Redesigning an antibody Fv against elongation factor Tu

The binder covers a patch of strands and adjoining loops on a domain of gammaproteobacterial elongation factor Tu, where exposed leucines lie among charged side chains. Every binding effect described here, like every structure, comes from computation and has not been measured.

Target: MSFTILAEVEVIKVEHKDCLARFASGARPTISYKGLEVSGSSFASCAINLGDVEEAFPGDKLEIEIGFLNPELHESLMYVGLEFGLYAGPWMIAKGTVSLLSNSI

Starting Fv: VH: QVQLQQPGAELVKPGASVKLSCKASGYDFTKYSMHWVKQRPGRGLEWIGRIYTGRVMIAYNEKFKSKATLQVDKPSSTAYMQLSSLTSEDSAVYYCARDARNTRGGLAYWGQGTTLTVSS VL: QAVVTQESALTTSPGETVTLTCRSSTGAVTDRHYANWVQEKPDHLFTGLIGGTSNRVPGVPARFSGSLIGDKAALTITGGQTEDEAIYFCALYYRGLDVFGGGTKLTVL

Folding the sequences together gives this model.
Amino acid sequence: MSFTILAEVEVIKVEHKDCLARFASGARPTISYKGLEVSGSSFASCAINLGDVEEAFPGDKLEIEIGFLNPELHESLMYVGLEFGLYAGPWMIAKGTVSLLSNSI
Amino acid sequence: QVQLQQPGAELVKPGASVKLSCKASGYDFTKYSMHWVKQRPGRGLEWIGRIYTGRVMIAYNEKFKSKATLQVDKPSSTAYMQLSSLTSEDSAVYYCARDARNTRGGLAYWGQGTTLTVSS
Amino acid sequence: QAVVTQESALTTSPGETVTLTCRSSTGAVTDRHYANWVQEKPDHLFTGLIGGTSNRVPGVPARFSGSLIGDKAALTITGGQTEDEAIYFCALYYRGLDVFGGGTKLTVL
Repeated sequence: MSFTILAEVEVIKVEHKDCLARFASGARPTISYKGLEVSGSSFASCAINLGDVEEAFPGDKLEIEIGFLNPELHESLMYVGLEFGLYAGPWMIAKGTVSLLSNSI
Repeated sequence: QVQLQQPGAELVKPGASVKLSCKASGYDFTKYSMHWVKQRPGRGLEWIGRIYTGRVMIAYNEKFKSKATLQVDKPSSTAYMQLSSLTSEDSAVYYCARDARNTRGGLAYWGQGTTLTVSS
Repeated sequence: QAVVTQESALTTSPGETVTLTCRSSTGAVTDRHYANWVQEKPDHLFTGLIGGTSNRVPGVPARFSGSLIGDKAALTITGGQTEDEAIYFCALYYRGLDVFGGGTKLTVL
């Protein structure tokens, strides 16, 4: 059983030479939820799908799919409106809010 | 181009159910959400819900959660809305509208609407 | 549930600039509400104009623009045309849900 969310994100302009805050489908950033931990960690792995958008760039505001390697760690935390950040290493590359959750049909 | 085809009218009896269709063409059906909107004269527009067709994720307006069921058939690129336990309050024009995947586009493309009449 | 409020009616003249507003009962409208503007012309003809506060739908004339003004979303028609006589709805996004305003009937005289 896979667990996927849809989320509204804003891509962040990172002012650091070692970070290009841009990404495509298949990117594997880490996710950190506002004020929450996943299995004792502030950060967890996720996977990005942009749908028909080829690449997201700083300043873009779009709705994306986010999938999880360990869905059980995330499902119980999830609700529409939950805020989070996406990270490439130490840099926040996007901030977002959950807009839809997978149905258990 | 993007087209959303809806039947023009449906006539049904109180207490019955109806399944309204919205056939999409001109784009990849699985990459967008389809929204459903109710319009009654003098009552403006009411948002019923949306279905993200790629993974069948659904949000409903709480007012319609027990009335409407959103579905899709991916092979035919068709979205459906089933309305149950029909009453005269359900007589309205119902539209499907496709969002833009990025939120920059809003509810860009609309069907012509299906006029539902619930009459004894 | 949030209530979205629009002017019920406005009158303008060809060539004039008119601004329609969209207010949220929950507070100031921000870019996170992704204000969305649609036009209804006679016989239930709906056309999307603006999404994400300010992004014009392809093919929509440049005289239509969207913005935030004060605590509200706004649709501005610069140099209005007689064919712009229509009902204009806004919708605001709240955590996965859209809420429509009551619509503004624009008369062009």

Numbering is sequential along each chain. H: and L: mark the binder's heavy and light chains, and target residues carry no prefix.

At the start, CDR-H2 lays H:M57 across T4, I5, L6 and L100 to S102, while H:R50 pairs with E63. CDR-H1 meets G51 and D52, and L:D31 pairs with K61.

The first step, H:N102P in CDR-H3, is strongly disfavored by the calculation. The asparagine rests against L62, whereas the proline variant has no reliable placement on the target. Proline restricts the backbone, which this version of the loop may not tolerate.

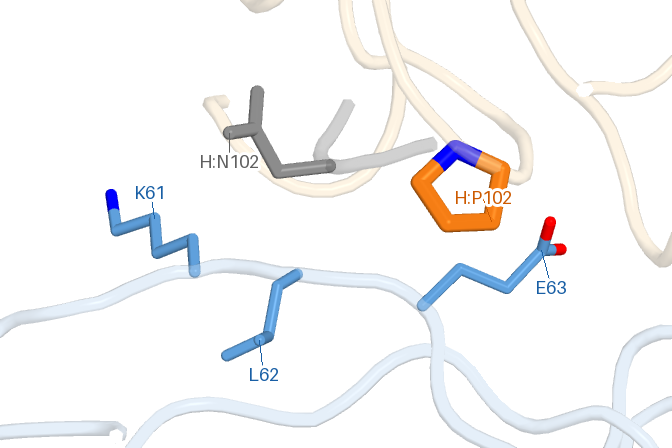
H:N102P near K61, L62 and E63, overlaid on the earlier pose, with the old side chain gray, the new one orange and target residues blue. These views use one predicted model apiece and draw its polar contacts as dashes; the description keeps to bonds found in a majority of the models.

For H:R55E in CDR-H2, the predicted effect is negative. Arginine lies against T4 and forms a salt bridge with E65, but with glutamate the binding mode becomes uncertain. Repulsion from E65 is a plausible cause.

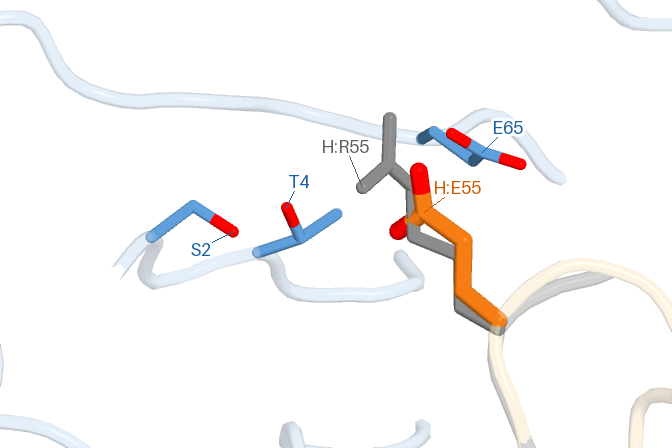
H:R55E with S2, T4 and E65, overlaid on the earlier pose.

Combining H:Y52N, H:R55S, H:T103S and L:G96H is strongly disfavored. H:Y52 normally touches L6 and hydrogen-bonds to E65, so the two CDR-H2 changes remove two partners of that glutamate. The other two positions only graze the target. No dependable pose emerges, and the blame cannot be divided.

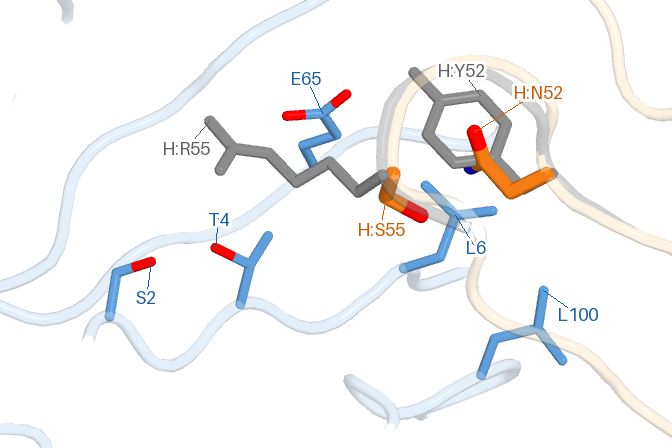
H:R55S and H:Y52N with S2, T4, L6, E65 and L100, overlaid on the earlier pose.

The calculation favors L:R32K in CDR-L1, which is carried forward. The salt bridge to E10 disappears and the lysine finds no lasting partner, while H:R104 settles against E8. That rearrangement may help, but the contacts do not clearly explain the gain.

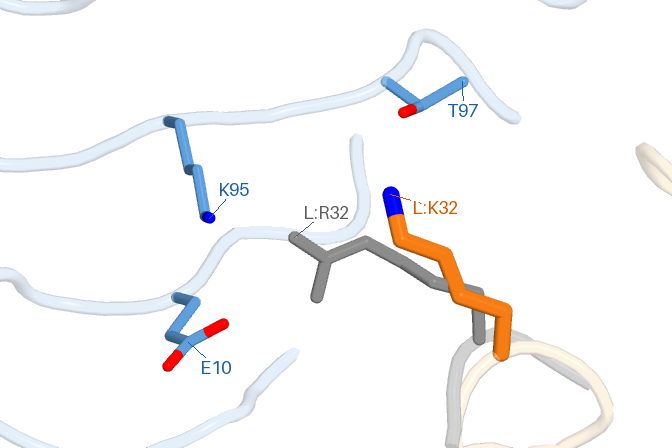
L:R32K beside E10, K95 and T97.

Tried on this new background, H:N102P is neutral and is not kept. Where asparagine brushes V53, K61 and L62, proline sits against V53 and L62, and its backbone hydrogen-bonds to that of E63. H:K31 gains a salt bridge to D52, while H:R55 leaves T4. The cost of this proline evidently depends on its context.

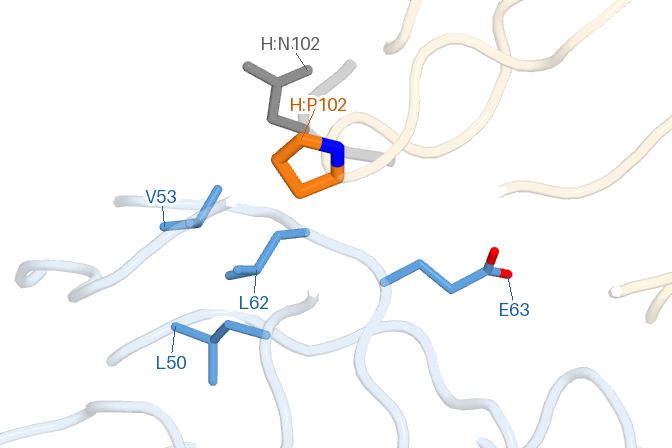
H:N102P among L50, V53, L62 and E63.

H:R104L in CDR-H3 also leaves the prediction about level and is set aside. Leucine gives up salt bridges to E8 and E63 but still lies against both, and L:Y34 gains a hydrogen bond to E8. A positive charge therefore seems dispensable here.

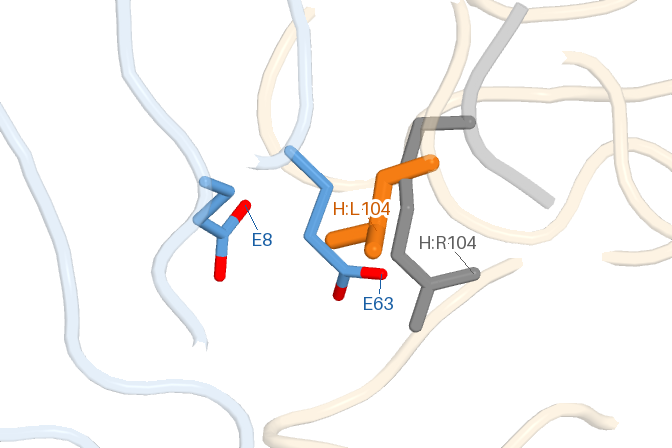
H:R104L next to E8 and E63.

The next step joins H:A100N, H:N102P, H:R104L and L:R95N, and its predicted effect is positive. Proline again meets V53 and the E63 backbone, and H:L104 contacts E8, with a hydrogen bond involving backbone. L:N95 rests on G81 in place of arginine's hydrogen bond to that residue's backbone, and position H:100 has no steady contact either way. No single change can take the credit, and all four enter the best design so far.

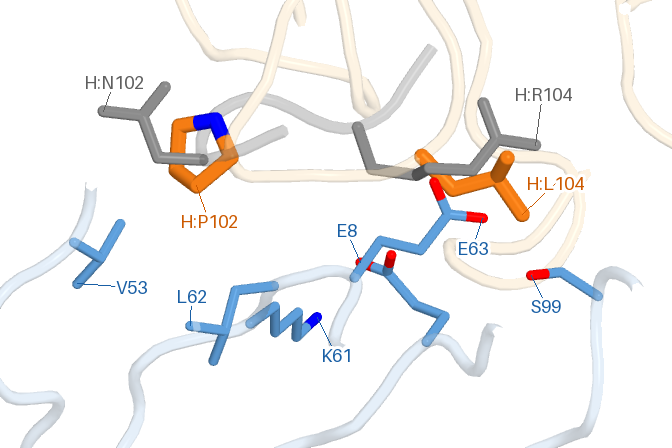
H:R104L and H:N102P with E8, V53, K61, L62, E63 and S99.

H:T103L in CDR-H3 is disfavored. Threonine hydrogen-bonds to E8, whereas leucine only skims K61. H:L104, L:D31 and L:Y34 pick up contacts with L62, K61 and E8 respectively, apparently too little to compensate.

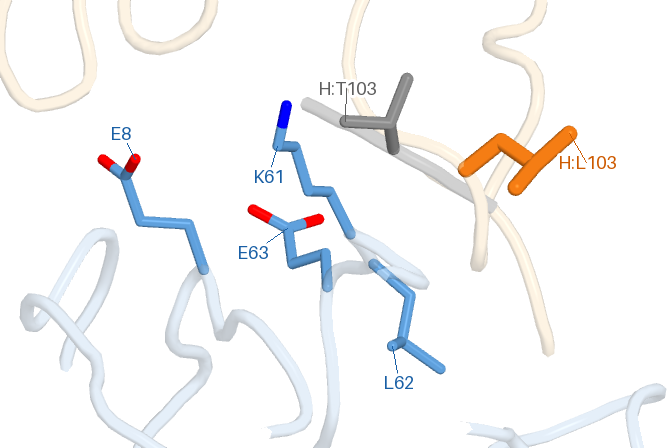
H:T103L near E8, K61, L62 and E63.

H:Y52V has a strongly negative predicted effect. Tyrosine lies over L6 and E65 and hydrogen-bonds to the latter, and with valine the complex has no well-defined arrangement. The short side chain probably cannot fill that space, and it has no hydroxyl to offer.

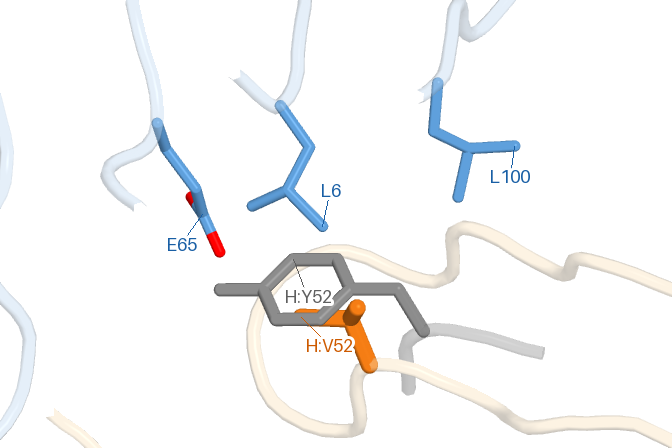
H:Y52V with L6, E65 and L100.

L:Y93G in CDR-L3 is heavily disfavored too. The tyrosine only brushes V80, V98 and S99, and glycine makes no steady contact, though H:L104 gains K61 and L62. So slight a loss of contact does not explain the penalty; the tyrosine may help shape the surrounding loops.

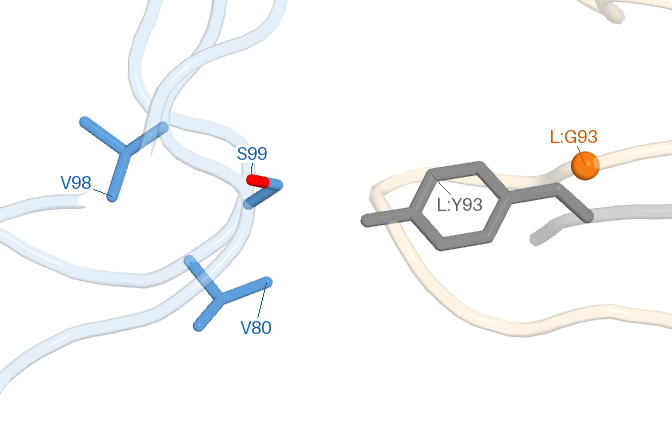
L:Y93G beside V80, V98 and S99.

The calculation strongly disfavors H:Y52F with H:D99E. Phenylalanine keeps L6 but loses E65, position H:99 still holds a negative charge near E63, and the binder shifts. Either the missing hydroxyl or the longer acid could be responsible.

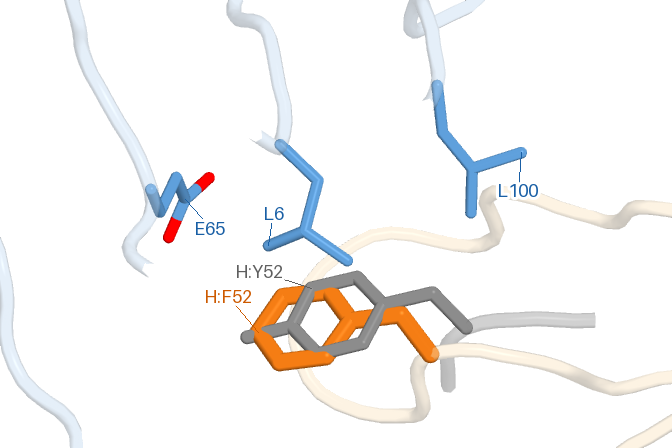
H:Y52F with L6, E65 and L100.

H:R55N together with H:T103L is favored, and both are kept. Asparagine trades the E65 salt bridge for hydrogen bonds to T4, S102 and the S2 backbone, and it nestles against M1 and S102. H:L103 again loses the bond to E8, which now engages L:K32 and L:Y34. H:R101 reaches the N49 backbone, while L:N95 leaves G81. Since H:T103L alone is disfavored on the same background, the asparagine probably drives the gain, its compact amide suiting the polar groups where the target's two ends meet.

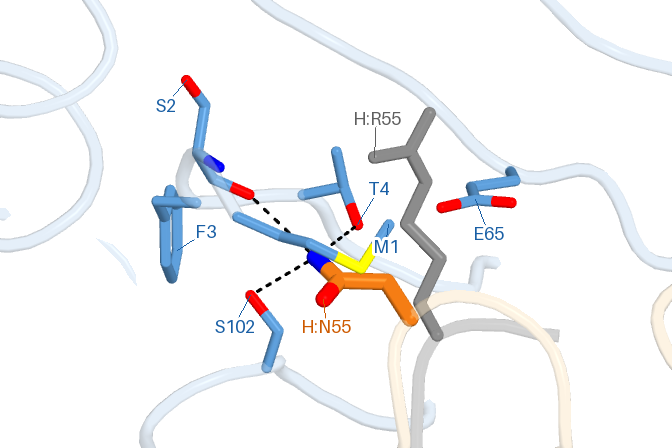
H:R55N among M1, S2, F3, T4, E65 and S102.

For L:Y93F, the predicted effect is strongly negative. In the best design so far this tyrosine hydrogen-bonds to E8, whereas phenylalanine merely grazes E8 and S99. H:R50 also loses L100, and H:N55 loses M1 and S2, suggesting that the hydroxyl helps seat the whole Fv.

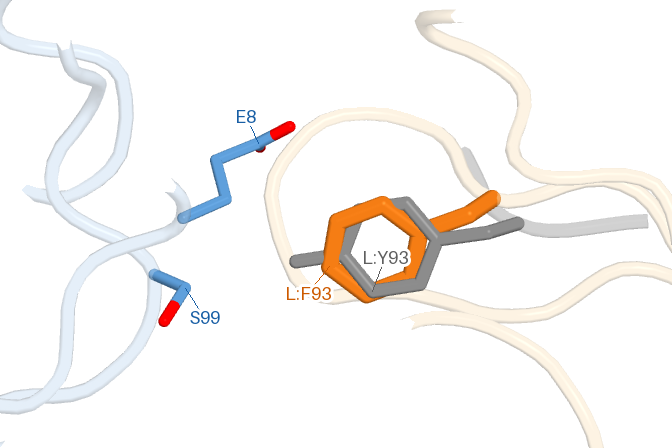
L:Y93F next to E8 and S99.

The set H:R50Y, H:Y52F, H:N55S and H:P102H is strongly disfavored. It alters the residues holding E63, E65, the chain ends and the V53/L62 patch all at once. The variant cannot be placed with confidence, and no one change can be singled out.

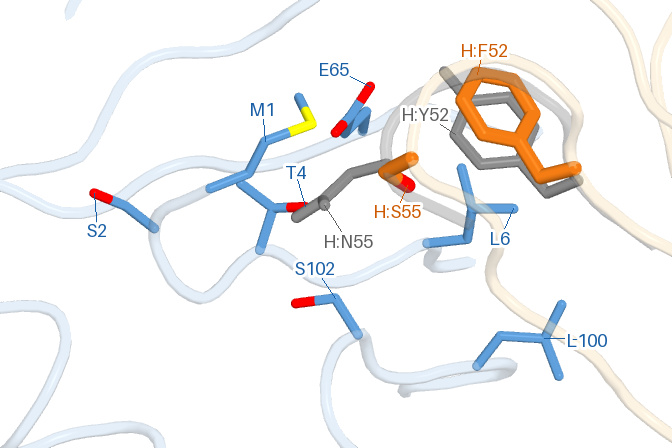
H:N55S and H:Y52F with M1, S2, T4, L6, E65, L100 and S102, overlaid on the earlier pose.

With H:Y52I, H:P102D, H:L104I and L:Y34F, the predicted effect is strongly negative, and no trustworthy pose results. The hydroxyls that bond to E65 and E8 are gone, an acid replaces the proline beside V53 and L62, and the leucine against E8, L62 and E63 changes shape. Any of these could contribute.

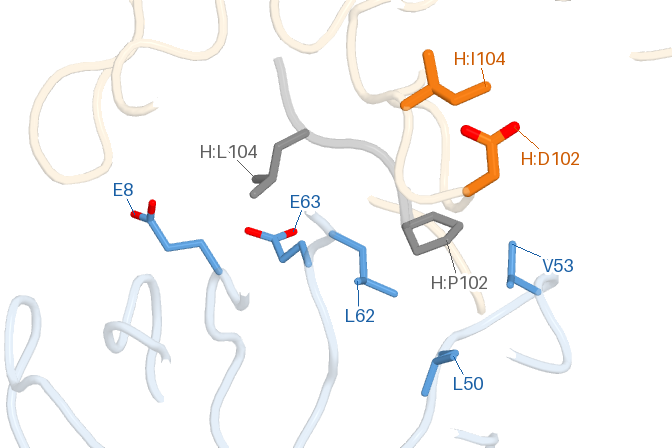
H:L104I and H:P102D with E8, L50, V53, L62 and E63, overlaid on the earlier pose.

The best design overall carries H:R55N, H:A100N, H:N102P, H:T103L, H:R104L, L:R32K and L:R95N. The calculation favors it strongly over the start, with moderate confidence in the modelled interface.

Final Fv: VH: QVQLQQPGAELVKPGASVKLSCKASGYDFTKYSMHWVKQRPGRGLEWIGRIYTGNVMIAYNEKFKSKATLQVDKPSSTAYMQLSSLTSEDSAVYYCARDNRPLLGGLAYWGQGTTLTVSS VL: QAVVTQESALTTSPGETVTLTCRSSTGAVTDKHYANWVQEKPDHLFTGLIGGTSNRVPGVPARFSGSLIGDKAALTITGGQTEDEAIYFCALYYNGLDVFGGGTKLTVL

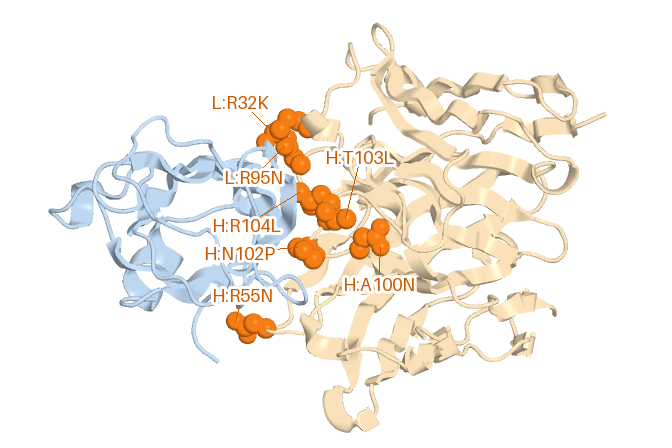
The final complex, with the target pale blue, the binder pale orange and side chains that differ from the start as orange spheres.

Against this target, the predictions favor tyrosine at H:52, spanning L6 and E65, and at L:93, bonding to E8. They support a neutral amide at H:55 for S2, T4 and S102, and lysine over arginine at L:32. Proline at H:102 and leucine at H:104 fit the surface around V53, L62 and E63, though they appear in a favored design only alongside other changes. H:M57 on the leucine-rich patch, H:R50 at E63, CDR-H1 at D52, L:D31 at K61 and L:Y34 at E8 also carry the modelled interface, but none is tested alone.

The predictions argue against an acid at H:55, against shrinking H:Y52 or L:Y93, and against removing the L:Y93 hydroxyl. Although the site is acidic, they do not simply reward positive charge: the best design replaces four arginines and meets much of this surface with hydrogen bonds and close packing.